The target is a YugN-like family protein from Paenibacillus.

Target sequence: MIIENSGLIGLESDLAYLDEAMEKLGFFRGQWEYYRATYDLKLETGSEDYYLRINTRVKEGKLEKPDAILAIEAVYMGRASFPHGLDYETPIPQAQLNTATQRLHQLKEALSA

Starting minibinder sequence: QKLSPIQARYLIEIALDAIEASIDGFDESERFRKLYKKVEEALSSAKTFDEAMERLKKLSEEFKDILTEEILKELLETFERIKQ

The predicted pose of the binder on its target:
């Protein structure tokens, strides 16, 4: 599920600040490569797990440096699916969607301050 | 079916997520970085879902060590479902 109206797309931050803001909101940074960082928020239901995923790109510097500048490129959700990540077809339950929306709002406030 | 810029970004991120899941460590970067850029270029310029899938197939021929048949098959199935 694509989240088109988060207000986050195109926002920029240095890596150190972004990591701190994301961690405070419960996101963790998954496996990453030189120019792309992915942040996941796990949303549990007791039977199925869902993720809110935020992808970023390095605009300046390199991802191993805390002063690298990242931009948010995409915000989307999916159900946890082994072995290859997310199921994008299964609808997101309303409770998890509400939690995701609240966390996205809080992240936008943190990055707009 | 036409592929909007928003849908194209979605397909790019899905493809890169699957590719990254197959790679151990950050230091495998040069050949992966080349594939990463080629996926972005190929899918961002695609005008239809079928064109996006065909371009991904062509990239897999050059990068079989990373974009394996198993990963390619799963991506094509995912893109087909999103197309629906």
């Amino acid at each position: 599920m694509i989240i088109e109206n988060s207000g986050l797309i195109g926002l920029e931050s240095d890596l150190a600040y972004l990591d701190e803001a994301m961690e405070k909101l419960g996101f963790f940074r998954g496996q990453w490569e030189y120019y792309r960082a992915t942040y996941d928020l796990k949303l549990e239901t007791g039977s199925e797990d869902y993720y809110l995923r935020i992808n970023t790109r390095v605009k300046e510097g390199k991802l191993e440096k805390p002063d690298a500048i990242l931009a948010i490129e995409a915000v989307y959700m999916g159900r946890a699916s082994f072995p290859h990540g997310l199921d994008y077809e299964t609808p997101i339950p309303q409770a998890q969607l509400n939690t995701a929306t609240q966390r996205l709002h809080q992240l936008k406030e943190a990055l707009s301050a | 079916q036409k592929l909007s810029p928003i849908q194209a970004r979605y397909l790019i991120e899905i493809a890169l997520d699957a590719i990254e899941a197959s790679i151990d460590g950050f230091d495998e970067s040069e050949r992966f970085r080349k594939l990463y850029k080629k996926v972005e270029e190929a899918l961002s310029s695609a005008k239809t879902f079928d064109e996006a899938m065909e371009r991904l197939k062509k990239l897999s021929e050059e990068f079989k060590d990373i974009l394996t048949e198993e990963i390619l098959k799963e991506l094509l199935e995912t893109f087909e479902r999103i197309k629906q």

All structures and effects described here were computed, and none was measured by experiment.

The first trial made the substitutions Asp17→Gln/Phe32→His in the binder, and the result was expected to be a much weaker binder than the starting design. Asp17, on helix 1, had formed salt bridges with the target's Arg36 and Arg53 and a hydrogen bond with its Tyr76. Phe32, on helix 2, had rested against target Glu33. The variant could not be placed reliably on the target, possibly because glutamine lacks the charge that suits those arginines. The starting design remained the parent, the best design so far and the basis for the next trial.

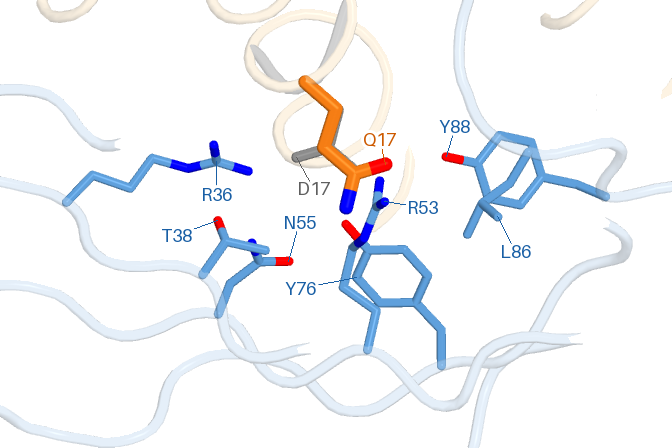
Asp17→Gln overlaid on the parent's pose, with the old side chain in gray, the new one in orange and target residues, including Arg36, Arg53 and Tyr76, in blue. Here and below, any dashes link polar atoms that lie close in one sampled model; some don't hold up in repeat predictions, and the text doesn't count them.

Ile6→Val/Tyr10→Val, both on helix 1, left predicted binding about the same. Tyr10 had touched the target's Ile2, Tyr76 and Tyr88 and hydrogen-bonded to its Met1 backbone, whereas Val10 kept only Ile2 and Tyr76. Position 6 held on to target Glu4 but lost Ile2, which the binder's Gln7 picked up. The tyrosine's extra contacts therefore looked dispensable, though the parent was retained.

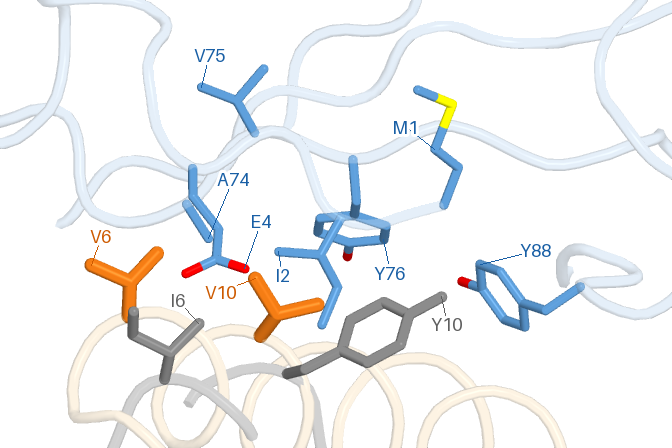
Ile6→Val/Tyr10→Val beside target Met1, Ile2, Glu4, Tyr76 and Tyr88.

With Tyr10→Leu/Leu16→Trp, the design was expected to be a far weaker binder. Leu16, on helix 1, had lain against target Arg36, and a bulky tryptophan might crowd that arginine. There was no trustworthy model of the complex to confirm this or to separate it from the change at position 10.

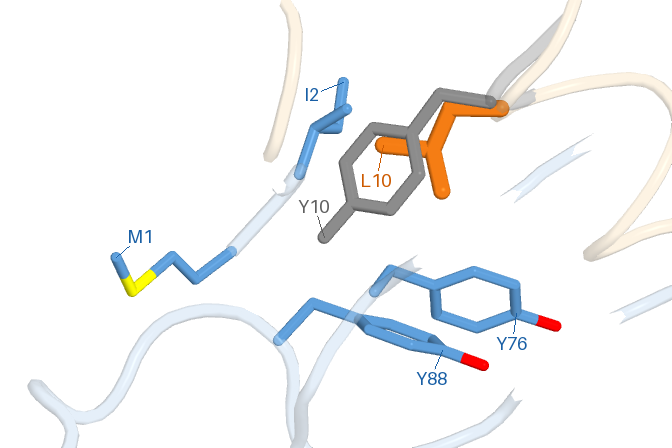
Tyr10→Leu with the target's Met1, Ile2, Tyr76 and Tyr88.

The next trial, Tyr10→Trp/Leu16→Asp, also gave a much weaker predicted binder. An aspartate near target Arg36 might seem attractive, but it gives up the nonpolar surface that leucine had offered. Tryptophan, meanwhile, needs more room than tyrosine beside target Ile2 and Tyr76. Either could have mattered, and the binding mode was too uncertain to tell.

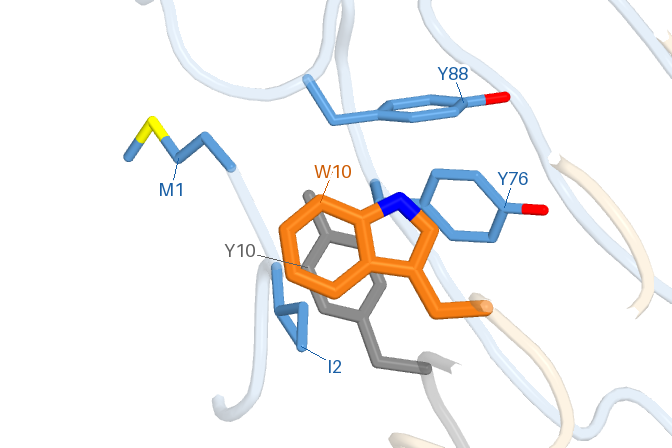
Tyr10→Trp among target residues Met1, Ile2, Tyr76 and Tyr88.

Tyr10→Met/Phe32→Asn was likewise expected to bind far more weakly. It removed the aromatic rings that had met the target's Tyr76 and Tyr88 on helix 1 and its Glu33 on helix 2, and no dependable complex emerged. Since the ring at position 10 had already proved replaceable, the small, polar Asn32 was a reasonable but unproven suspect.

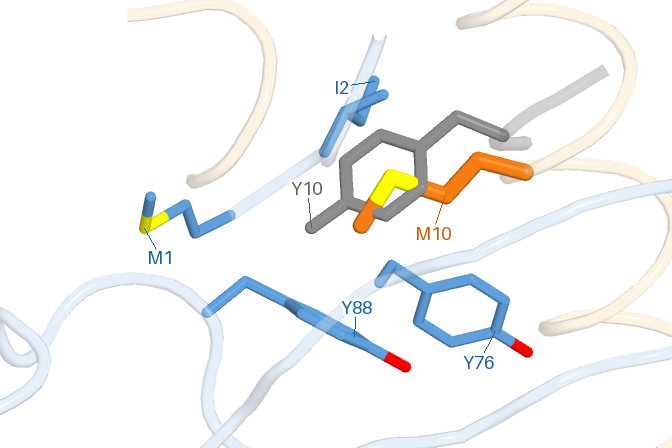
Tyr10→Met shown against target Met1, Ile2, Tyr76 and Tyr88.

Combining Ile6→Glu/Arg9→Gln/Tyr10→Val/Glu13→Asn on helix 1 made no appreciable difference to expected binding. Glu13's salt bridges to target Arg36 and Arg57 gave way to hydrogen bonds from Asn13 to target Arg36 and Glu73. Gln9 removed a positive charge near Arg57, while Glu6 hydrogen-bonded to the target's Asn5 backbone but brought a negative charge close to its Glu4. Val10 again touched target Ile2 and Tyr76. Gains and losses may have cancelled, and nothing was carried forward.

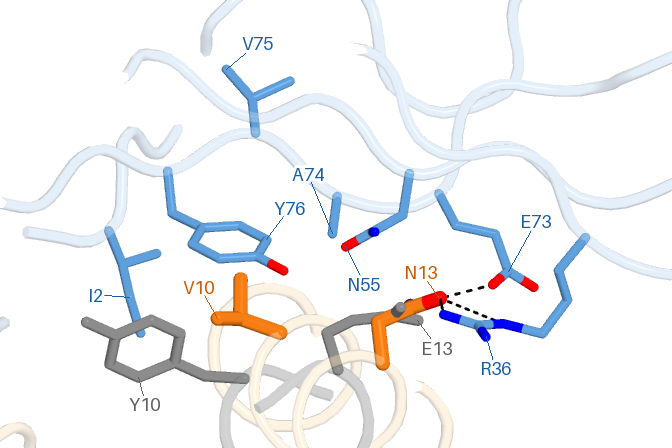
Glu13→Asn and Tyr10→Val with target Ile2, Arg36, Asn55, Glu73 and Tyr76.

Tyr10→Asp/Ile23→Asp/Glu40→Phe/Ala42→Glu produced what was expected to be a much weaker binder. In the parent, Glu40 on helix 2 had paired with target Arg57, Ile23 had only grazed target Gln31, and Ala42 had made no lasting contact. The variant's position on the target was unresolved. Losing that salt bridge and putting a charge beside the target's nonpolar Ile2 were both plausible costs.

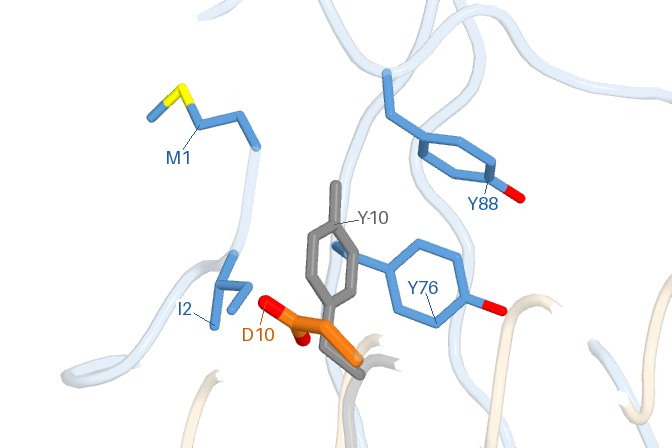
Tyr10→Asp superimposed on the parent's pose, near target Met1, Ile2, Tyr76 and Tyr88.

After Arg9→Trp/Arg33→Glu/Tyr36→Ala/Glu40→Met, predicted binding fell sharply. Much of the contact surface of helix 2 had been replaced: Arg33 had leaned on target Tyr35, Tyr36 on target Glu33, Arg36 and Arg57, and Glu40 had supplied a countercharge to Arg57. Any relief from removing the binder's Arg9 near that arginine was apparently outweighed, although the new contacts could not be established.

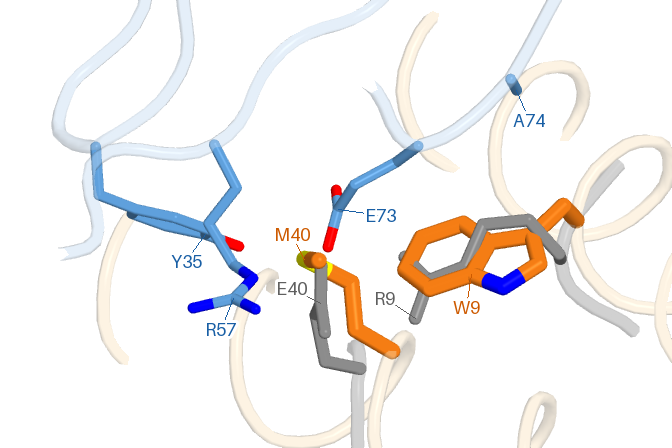
Arg9→Trp and Glu40→Met alongside target Tyr35, Arg57, Glu73 and Ala74.

The Tyr10→Ile/Tyr36→Ile variant was expected to be a far weaker binder too. The tyrosines had hydrogen-bonded to the target's Met1 backbone and Arg57, respectively, and an isoleucine side chain has neither their hydroxyl nor their reach. No convincing placement was found. The earlier tolerance of valine at position 10 pointed tentatively to Tyr36 as the greater loss.

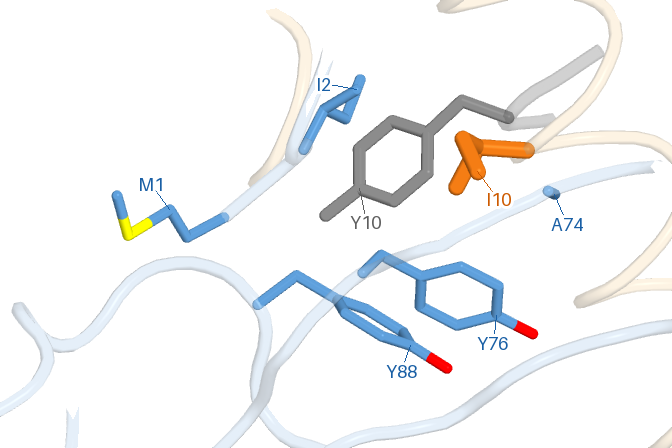
Tyr10→Ile next to target Met1, Ile2, Ala74, Tyr76 and Tyr88.

For Asp17→Tyr/Phe26→Glu, the prediction was again a much weaker binder. Tyr17 removed the charge facing target Arg36 and Arg53. Phe26, in a binder loop, had nestled against the target's Trp32, Glu33 and Tyr34, where glutamate would offer less nonpolar surface and might be repelled by Glu33. These explanations rested on the parent's structure, since the variant's was uncertain.

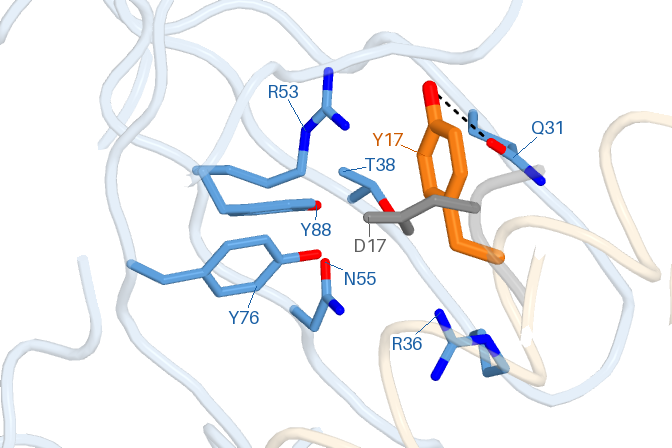
Asp17→Tyr with target residues including Arg36, Thr38, Arg53 and Tyr76.

Tyr10→Ala/Ala52→Ile was expected to be a stronger binder, and it became the new parent. Of the tyrosine's partners, Ala10 kept only target Ile2. Around it, however, the binder's Ser4 gained a hydrogen bond to target Glu4, Gln7 met that same residue, and Ile14 reached target Tyr76. The small side chain may have let helix 1 settle differently. Ile52, on helix 3, made no persistent target contact, but an effect through the binder's fold could not be excluded.

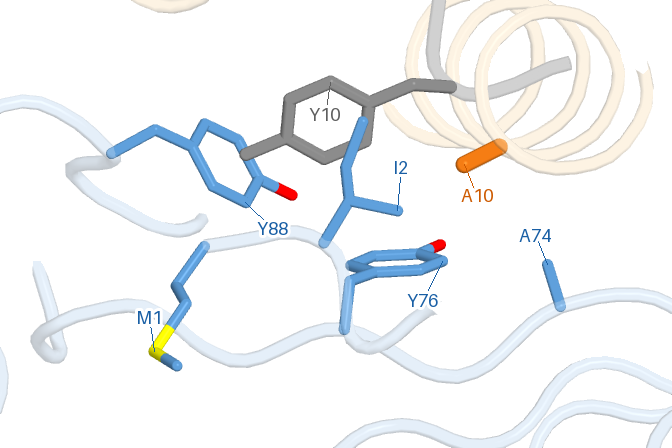
Tyr10→Ala beside the target's Met1, Ile2, Ala74, Tyr76 and Tyr88.

On that parent, Ile6→Ala/Glu13→Asn/Ser22→Ala/Phe49→Trp yielded a stronger predicted binder, and all of these substitutions were carried forward. Asn13 exchanged the salt bridges with target Arg36 and Arg57 for hydrogen bonds to Arg36 and Glu73, while staying against the target's Asn55 and Tyr76. An amide can both donate and accept hydrogen bonds, which may suit a site between opposite charges. Ala6 still touched target Glu4, and positions 22 and 49 stayed off the interface. Asn13 could not take sole credit, particularly as it had already appeared in a neutral combination.

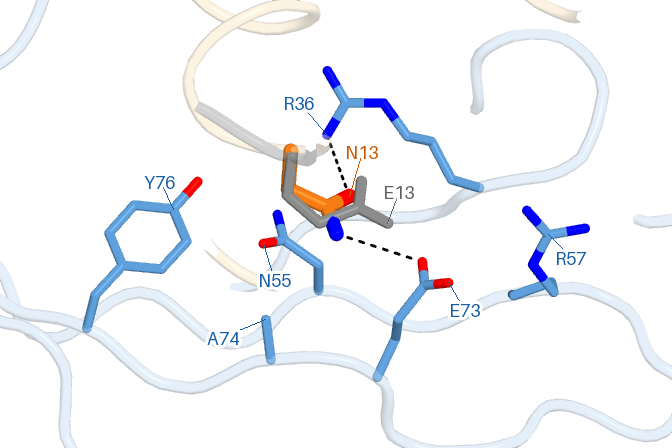
Glu13→Asn amid target Arg36, Asn55, Arg57, Glu73 and Tyr76.

Next came Ala22→Ile/Phe26→Leu/Glu40→Gln/Thr78→Val, expected to be a much weaker binder than the new parent. Phe26 had contacted target Glu33 and Tyr34, while Leu26 lay against Trp32 and Glu33 instead. Gln40 lost the salt bridge to target Arg57, and the binder's Asn13 slipped off target Tyr76. Val78, on helix 4, preserved the contact with target Tyr88, and Ile22 had no stable partner. The altered loop packing and lost charge pair were the most visible possible causes.

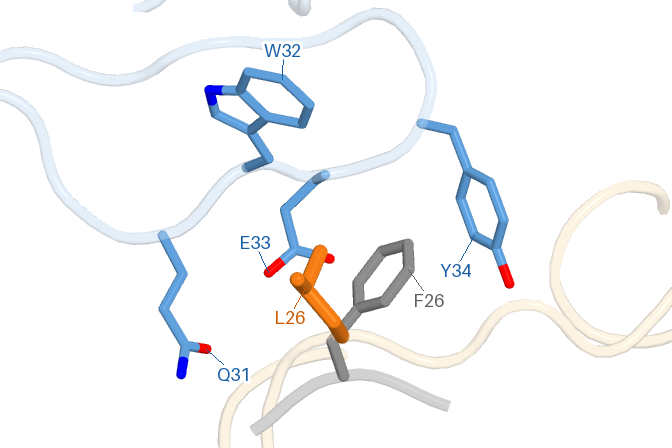
Phe26→Leu near target Gln31, Trp32, Glu33 and Tyr34.

Arg9→Lys/Asp17→Asn was expected to make a weaker binder. Lysine touched target Glu73 just as arginine had. Asn17, although nearly the shape of aspartate, made only a hydrogen bond to target Arg36, giving up the salt bridges to Arg36 and Arg53 and the hydrogen bond to Tyr76. This suggested that the negative charge itself mattered at position 17.

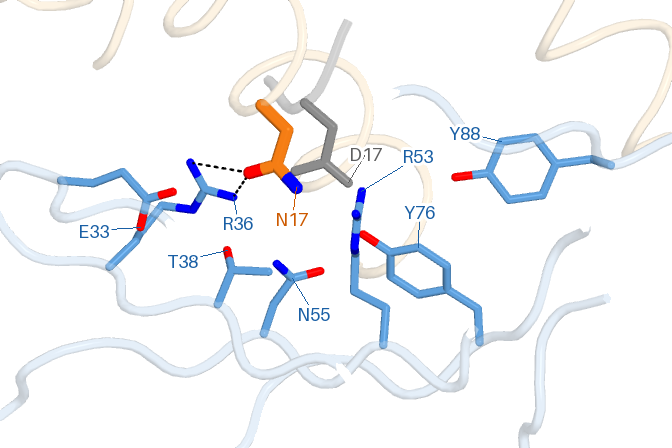
Asp17→Asn with the target's Arg36, Arg53, Tyr76 and their neighbors.

Ala6→Ile/Ala10→Tyr/Asn13→Glu/Ile52→Ala restored the starting residues at those positions and gave a far weaker predicted binder. Tyr10 recovered its contacts with target Met1, Tyr76 and Tyr88, and Glu13 its salt bridges. Yet the binder's Ser4 lost its hydrogen bond to target Glu4, and Gln7 came away from target Ile2 and Glu4. The fit at the start of helix 1 may have been worth more than the recovered contacts. Ala22 and Trp49, both still present, were not enough to sustain the parent's advantage.

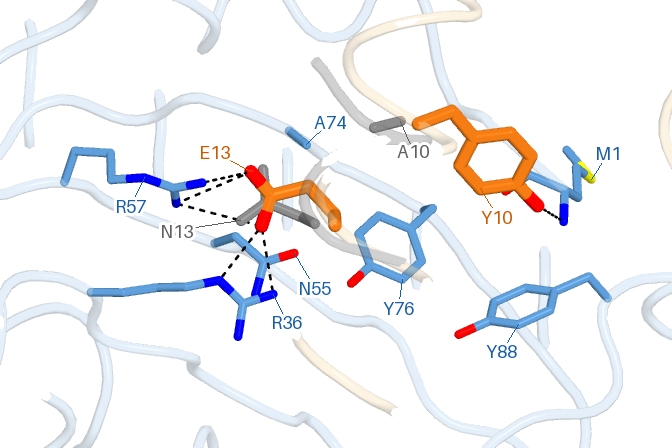
Asn13→Glu and Ala10→Tyr with target Met1, Arg36, Arg57, Tyr76 and Tyr88.

With Asn13→Gln/Glu40→Gln, the design was expected to bind about as well as the parent, which stayed in place. Gln13 still hydrogen-bonded to target Arg36 and lay against Asn55 and Tyr76, though it lost the bond to Glu73. Gln40 gave up both the attraction to target Arg57 and the repulsion from Glu73, perhaps an even trade. Its tolerance here made Gln40 alone a less likely explanation for the large drop seen alongside Leu26.

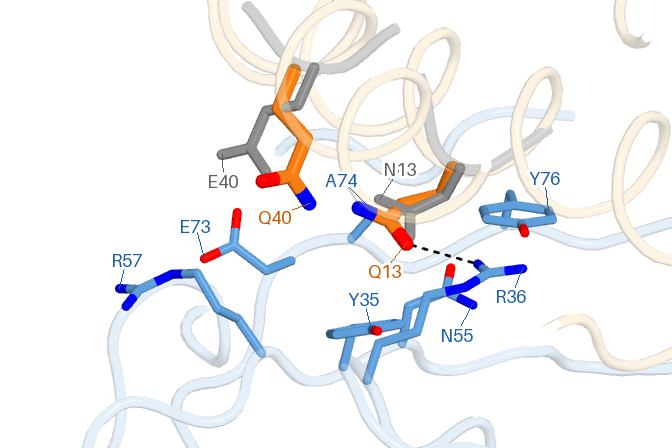
Asn13→Gln/Glu40→Gln beside target Arg36, Asn55, Arg57, Glu73 and Tyr76.

Asp17→Tyr/Arg33→Ile was expected to be a much weaker binder and was not kept. Tyr17 rested against target Thr38 and Arg53 but reproduced none of aspartate's polar interactions. Ile33 maintained the contact with target Tyr34, although the binder's Asp27 and Phe32 lost theirs, and its Asn13 lost target Tyr76. As in the other trials at position 17, the missing carboxylate was a likely cause, though it was never tested alone.

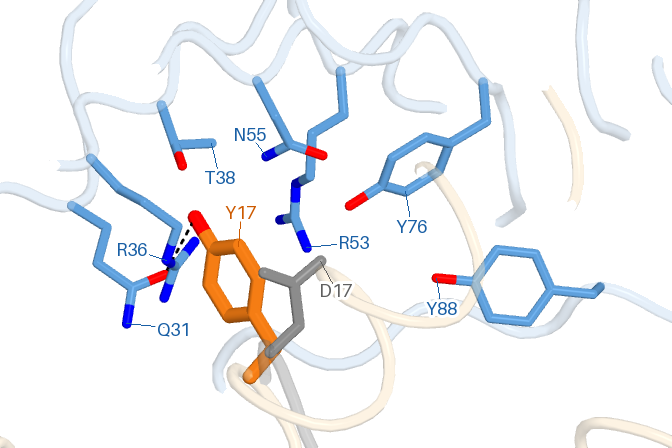
Asp17→Tyr among target residues including Arg36, Thr38, Arg53, Asn55 and Tyr76.

The best design overall carried Ile6→Ala/Tyr10→Ala/Glu13→Asn/Ser22→Ala/Phe49→Trp/Ala52→Ile. Its interface was modelled with confidence, and it was expected to be a much stronger binder than the starting design.

Final sequence: QKLSPAQARALINIALDAIEAAIDGFDESERFRKLYKKVEEALSSAKTWDEIMERLKKLSEEFKDILTEEILKELLETFERIKQ

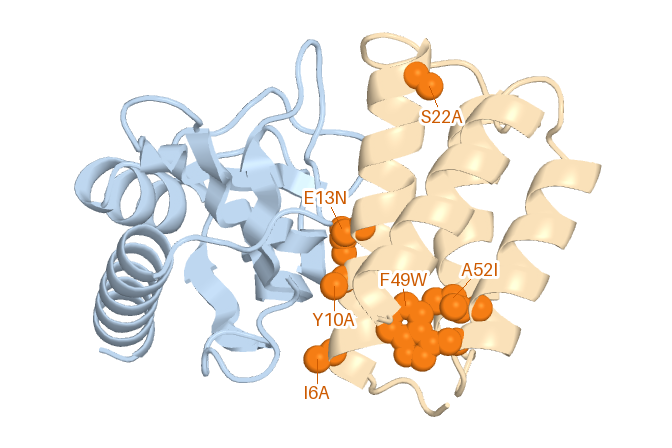
The whole final complex, with the target in pale blue, the binder in pale orange and side chains that differ from the start as orange spheres.

For this target, the predictions favored an interface built on the binder's helix 1, with Asp17 facing target Arg36, Arg53 and Tyr76. Binder Leu16 and Glu20 also engaged Arg36, while Ile14 supplied nonpolar contact with target Tyr76 and Tyr88. At position 13, a neutral amide able to hydrogen-bond to Arg36 was sufficient, whether asparagine or glutamine. Alanines at 6 and 10 were favored in combination, with binder Ser4 and Gln7 meeting the target's N-terminal segment. Size alone did not explain position 10, since valine and tyrosine fared similarly and every replacement came with other changes.

Beyond that helix, the predictions favored keeping the aromatic Phe26, Phe32 and Tyr36 against the target's loop from Glu33 to Tyr35, whereas the charge on binder Glu40 appeared negotiable. The changes to avoid, with the caveat that each was tested alongside others, were removing the charge at 17, putting a very bulky or acidic residue at 16, and replacing those aromatic rings with smaller or more polar side chains.